Student: The target is a transposase, or possibly just one domain of it: MEAENYCGYQIWGHAILQQDEILQPERFAASGTITQNNKLVEASGVLGVFDTEDEAREAGLEWARAWIDNHR

The starting design is an 80-residue minibinder: RNYREVLEKMRERADESQEEAVEFLEEKILKEGEEGGDEEVDDEEIIEVFMSAMEEYYSERGIDENFAEGMELFFDVLNN

Predicted starting complex, target first:
């Protein structure tokens, strides 16, 4: 999985499949990760649960961008 | 450094709750890697490969709270 570059940081949007029950729709827990110079800067933990992989990943990326905007 | 070196350090530092995650990473990265994990690899590529494999492990397990802990173990190994 490739990082996105944002303001000198590398950011990642994660989608963690949640599949607890048979015949239930798949849901995805969202998480974001921020690194700089290959070191962990911040990891969000669970940001929310979404219906699609793409929504979860975008939520993680949006969190990362907001964090960086408020900490640079 | 190479994938095997990183995995060996993760195995060494993992606590009991992380042993299964490390075993999955070893199988995923070393078995599915065509060159056996002994080639020298840039840290950026190592991060990309491990990030993907970790997402896969925790998705198969439904243990989203432990994902951040696995991330912390990996980056601790990578930088120390």

Tutor: Every structure and outcome we discuss is a model's prediction of the interface, and none is a laboratory measurement.

Student: The first round is F75L. The binder's Phe75, in helix 4, lies against the target's Thr35, Asn38, Lys39 and Leu40. How does leucine do?

Tutor: It underperforms in silico, so Phe75 stays. Leucine keeps the target's Thr35 and Leu40 but misses Asn38 and Lys39, and the binder's Met51 loses the target's His14. The smaller side chain probably cannot span this patch.

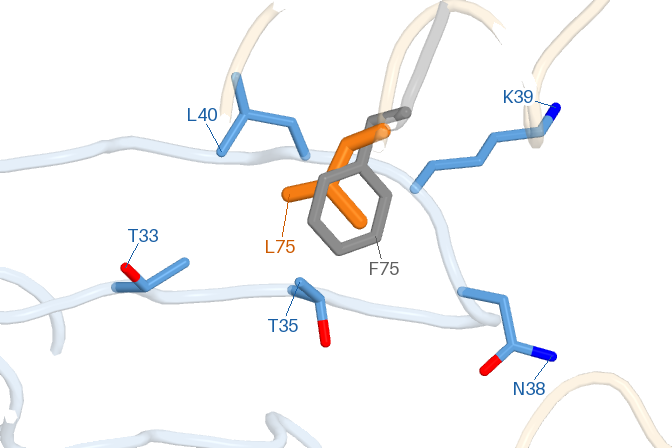
F75L beside the target's Thr33, Thr35, Asn38, Lys39 and Leu40, with the old side chain gray, the new one orange and target residues blue. In every panel, a dashed line is a polar contact in that particular model; a bond that most other predictions lack is treated as absent in the text.

Student: What about F75Y, which adds a hydroxyl to the ring covering that patch?

Tutor: A predicted loss, and it is dropped. Tyrosine also keeps only the target's Thr35 and Leu40, while the binder's Glu48, Ser59 and Asp64 each give up contact. Aromaticity is apparently not enough, and the hydroxyl may force the ring to shift.

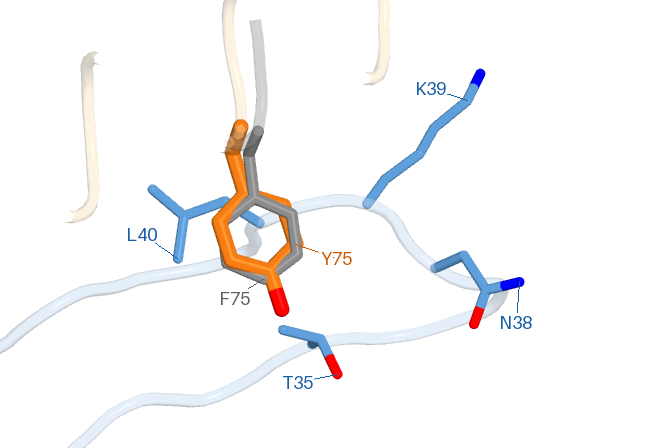
F75Y with the target's Thr35, Asn38, Lys39 and Leu40.

Student: I29L is in the binder's helix 2, where Ile29 makes no lasting contact with the target. What happens?

Tutor: The design is more likely to bind, by the model, and becomes the current lead. Leu29 doesn't engage the target either, so contacts offer no explanation. Leucine generally suits helices better than beta-branched isoleucine, which might steady the binder's fold.

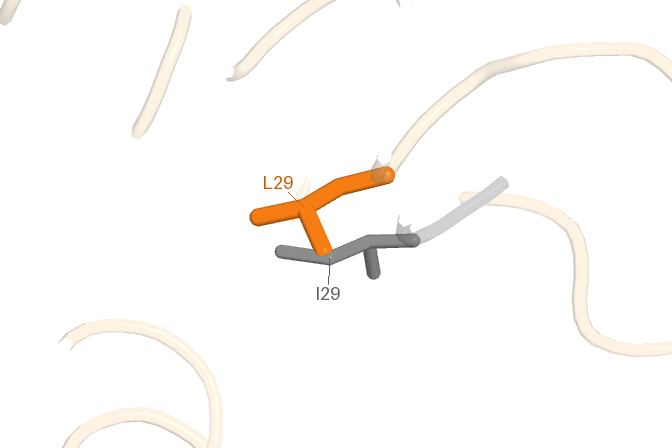
I29L, with no target residue near enough to draw.

Student: Next is E60I, in the binder's helix 3. Glu60 only grazes the target's Gln19.

Tutor: This is a predicted gain, and it joins the current lead. Ile60 still just brushes Gln19, while the binder's Glu48 picks up contact with the target's Trp12. An uncharged, hydrophobic side chain may sit more easily at this edge, though the local contacts reveal little.

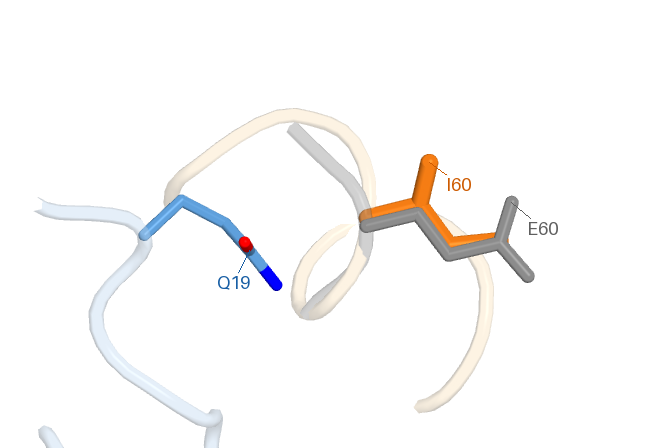
E60I near the target's Gln19.

Student: F75E puts an acid in place of the binder's ring against the target's Thr35, Asn38, Lys39 and Leu40. How does that go?

Tutor: The predicted loss is large, and Phe75 remains. Glutamate holds only the target's Leu40, with no salt bridge to Lys39. Binder helix 3 gains some contacts but loses its hydrogen bonds to the target's Met1. Taken together, the replacements suggest this patch needs phenylalanine's shape and nonpolar surface.

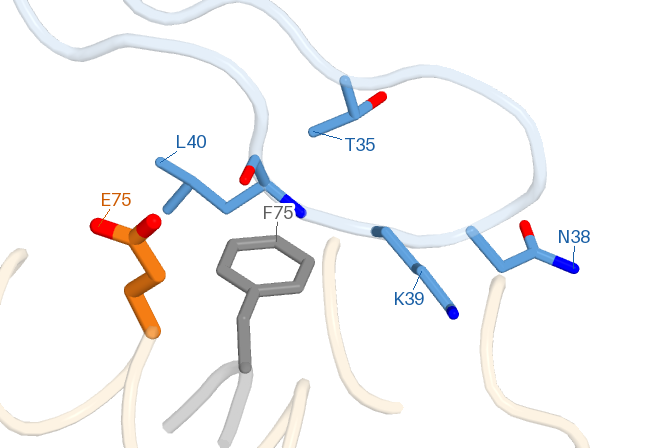
F75E with the target's Thr35, Asn38, Lys39 and Leu40.

Student: E12R reverses a charge in the binder's helix 1, where Glu12 has no stable contact with the target.

Tutor: It outperforms the current lead in silico and is carried forward. Arg12 makes no stable contact either, so the reason is uncertain. The binder is very acidic, and arginine may ease repulsion within it.

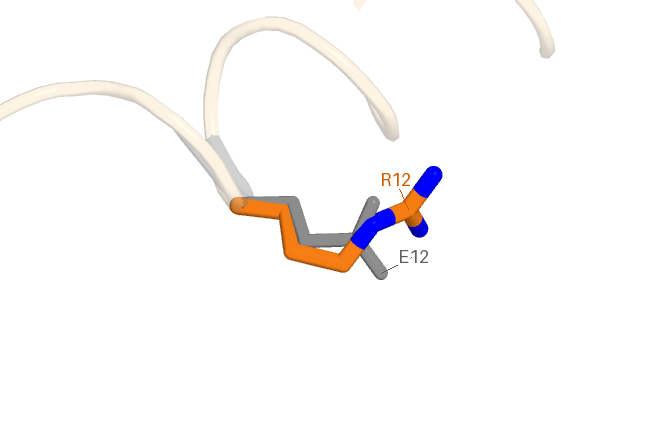
E12R, with no target residue within drawing range.

Student: And E8D? Glu8 is on the same binder helix and also stays off the target.

Tutor: The prediction is essentially unchanged, so Glu8 is kept. Aspartate preserves the charge and likewise stays off the target. The binder's Glu48 comes close to the target's similarly charged Glu2, at no evident cost.

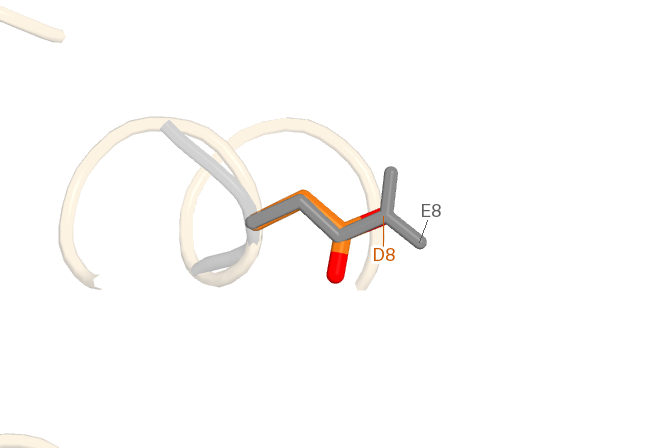
E8D, with no target residue close enough to show.

Student: R61Q sits at the end of the binder's helix 3. Arg61 makes only glancing contact with the target's Gln19.

Tutor: This design is far less likely to bind, by the model, and is set aside. Gln61 has no lasting target contact, and the following loop rearranges. The binder's Ile63 leaves the target's Ile16 and Val46, while the binder's Asp64 moves against the target's Ile16 and Ala29. Trading a hydrophobic side chain for an acid on that nonpolar surface is probably costly.

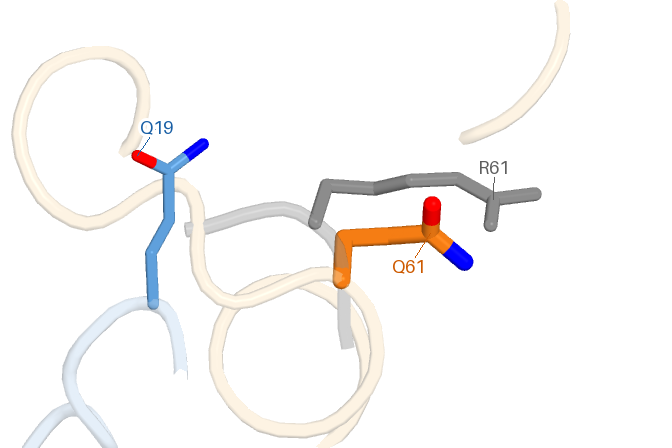
R61Q near the target's Gln19.

Student: What does E72K do? The binder's Glu72, in helix 4, rests against the target's Leu40.

Tutor: It comes out about level in silico and isn't adopted. Lysine rests on Leu40 too. The contact probably relies on the carbon stretch both side chains share, whatever the charge at the tip.

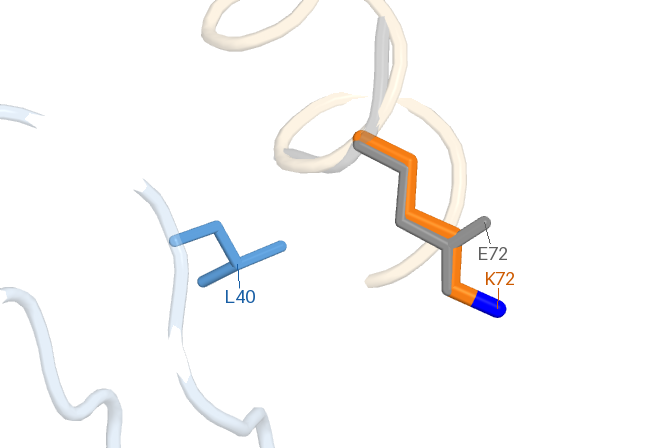
E72K beside the target's Leu40.

Student: G62N adds a side chain in the binder's loop after helix 3. Gly62 just skims the target's Gln19.

Tutor: The result is a large predicted loss, so glycine stays. Asn62 does hydrogen-bond to the backbone of Gln19. But the binder's Ile63 comes off the target's Ile16 and Val46, and the binder's Asp64 settles against the target's Gln18 and Val46. Glycine may allow a turn that positions Ile63, which the new bond seems unable to make up for.

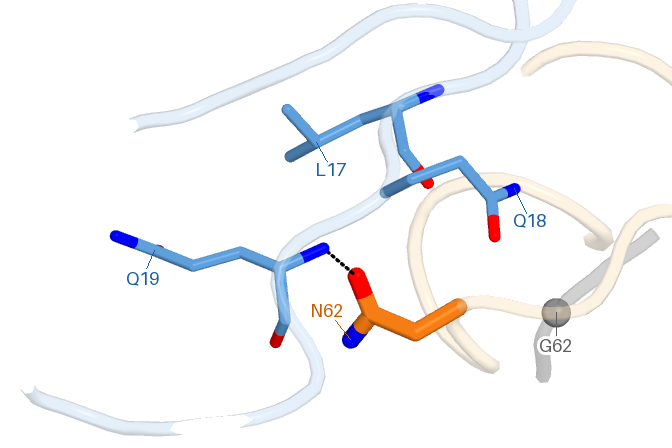
G62N with the target's Leu17, Gln18 and Gln19.

Student: Then comes I60K. The binder's Ile60 lightly brushes the target's Gln19.

Tutor: Lysine underperforms in silico, and Ile60 is retained. Lys60 lies against the target's Leu17 and forms a backbone-to-backbone hydrogen bond with it, while the binder's Phe67 loses the target's Ser31. Isoleucine has now come out ahead of both an acid and a base, which suggests that this position prefers a nonpolar residue.

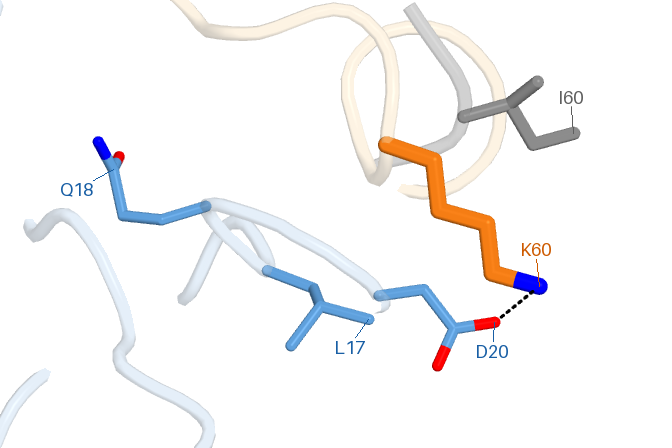
I60K with the target's Leu17, Gln18 and Asp20.

Student: How about M71I, in the binder's helix 4? Met71 has only faint contact with the target's His14, Thr33 and Leu40.

Tutor: There is no clear predicted change, so methionine stays. Ile71 sits more firmly against Leu40, but the binder's Asn79 loses the target's Lys39, and the binder's Glu48 nears the target's acidic Glu2. These small shifts may cancel.

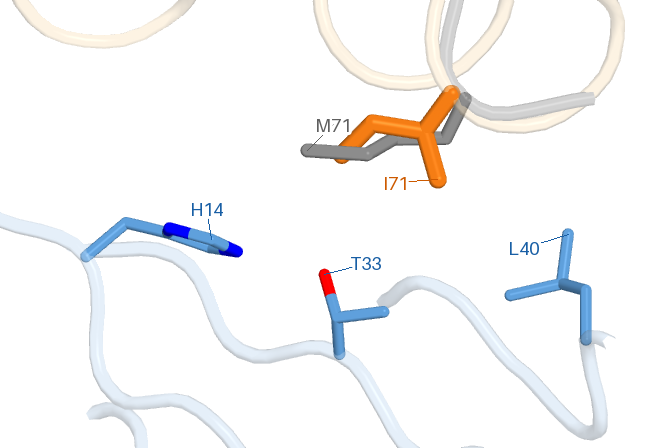
M71I with the target's His14, Thr33 and Leu40.

Student: D43Q is near the start of the binder's helix 3, where Asp43 grazes the target's Asn38.

Tutor: By the model, it is less likely to bind, and Asp43 is kept. Gln43 makes fuller contact with Asn38, so the interface doesn't explain the loss. Aspartate often stabilizes the beginning of a helix, and that role may matter more.

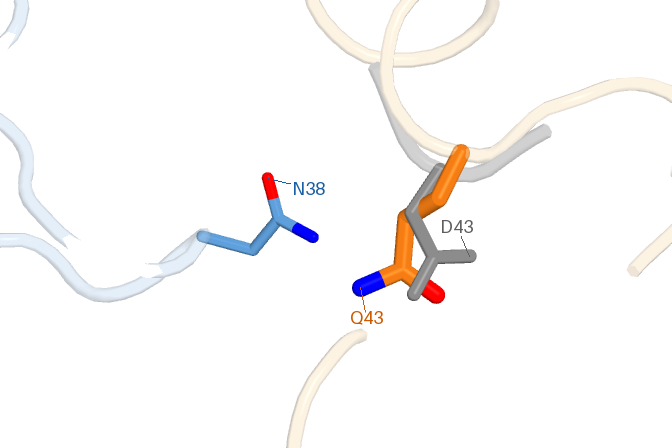
D43Q beside the target's Asn38.

Student: R61S puts a small polar residue where the binder's Arg61 skims the target's Gln19. What follows?

Tutor: It underperforms by a wide margin in silico and is discarded. Ser61 has no lasting target contact. As with glutamine, the binder's Ile63 leaves the target's Ile16 and Val46, and the binder's Asp64 moves onto the target's Ile16 and Ala29, here also hydrogen-bonding to the target's Gln18. The repeated pattern suggests that arginine helps hold the loop in place.

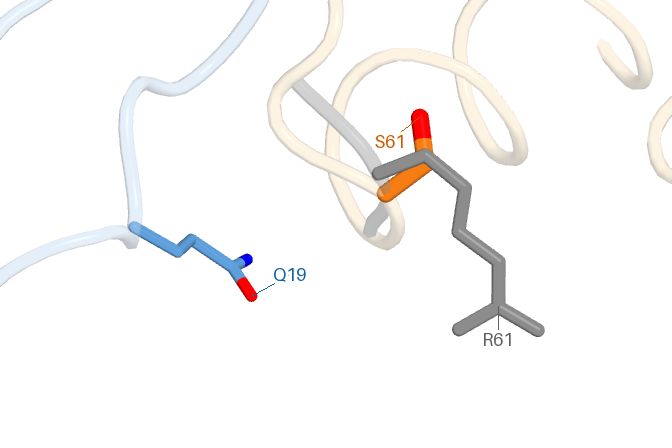
R61S near the target's Gln19.

Student: E44Q removes a charge from the binder's helix 3. Glu44 has just a slight contact with the target's Asn38.

Tutor: The model sees little difference, and the current lead stands. Gln44 forms a hydrogen bond to the target's Gln10. A bond at the rim may add little because water can satisfy the same groups.

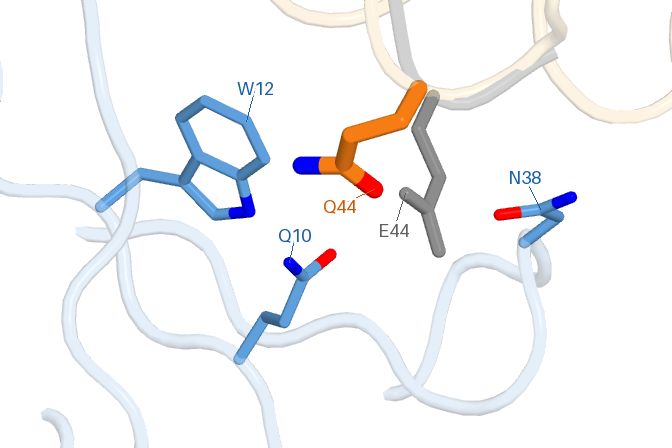
E44Q with the target's Gln10, Trp12 and Asn38.

Student: What about M51F? The binder's Met51, midway along helix 3, nestles against the target's Met1, Trp12 and Thr33.

Tutor: That brings a large predicted loss, so Met51 stays. Phenylalanine keeps those partners and adds the target's His14. However, the binder's Glu48 loses its backbone hydrogen bond to the target's Met1 and its contact with the target's Glu2, and the binder's Glu55 leaves the target's Ile16. The rigid ring probably displaces the helix where flexible methionine fits.

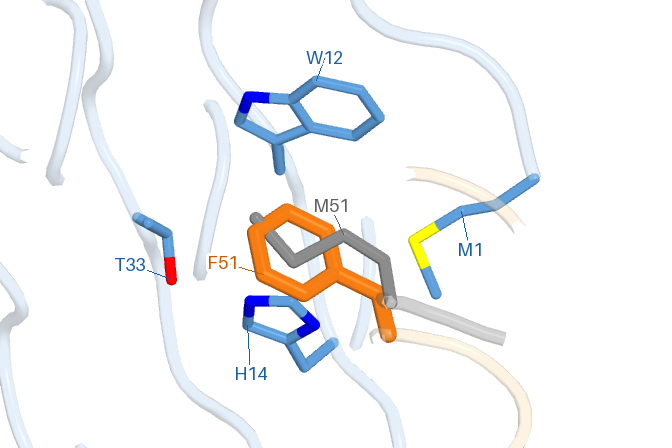
M51F with the target's Met1, Trp12, His14 and Thr33.

Student: Which design comes out best overall?

Tutor: The one carrying I29L, E60I and E12R. By the model, it is far more likely to bind than the starting design, and its interface is predicted with confidence.

Its sequence is: RNYREVLEKMRRRADESQEEAVEFLEEKLLKEGEEGGDEEVDDEEIIEVFMSAMEEYYSIRGIDENFAEGMELFFDVLNN

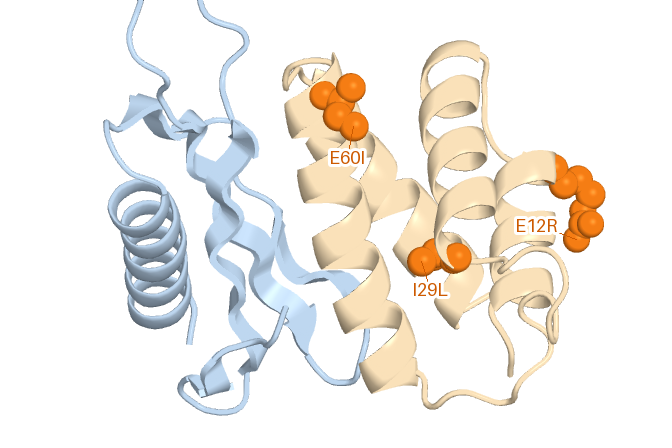
The final complex, with the target pale blue, the binder pale orange and the side chains that differ from the start as orange spheres.

Student: So what does this target want from a binder?

Tutor: The predictions favor two helices and their connecting loop laid against the target's strands. In binder helix 3, Ile47 and a flexible Met51 cover the target's Trp12, while Glu48 and Ser52 hydrogen-bond to the backbone of the target's Met1. The binder's Glu55 hydrogen-bonds to the target's His14 and forms a salt bridge with the target's Arg57. The binder's Ser59 bonds to the backbone of the target's Leu17.

Further along the binder, hydrophobic Ile63 covers the target's Ile16 and Val46, apparently supported by the binder's Arg61 and Gly62. Binder helix 4 places Phe67 on the target's His14, Ile16 and Ser31, and Phe75 on the target's Thr35, Asn38, Lys39 and Leu40. The binder's Asn79 bonds to the backbone of that Asn38. Many of these positions were never varied, so their roles rest on the modelled structure alone.

Outside these main contacts, the predictions favor Arg12, Leu29, Asp43 and Ile60 in the binder, and seem indifferent to the swaps tried at 8, 44, 71 and 72. They argue against replacing Phe75, putting a bulky ring at 51, or accepting a new contact that pulls Ile63 off its hydrophobic patch.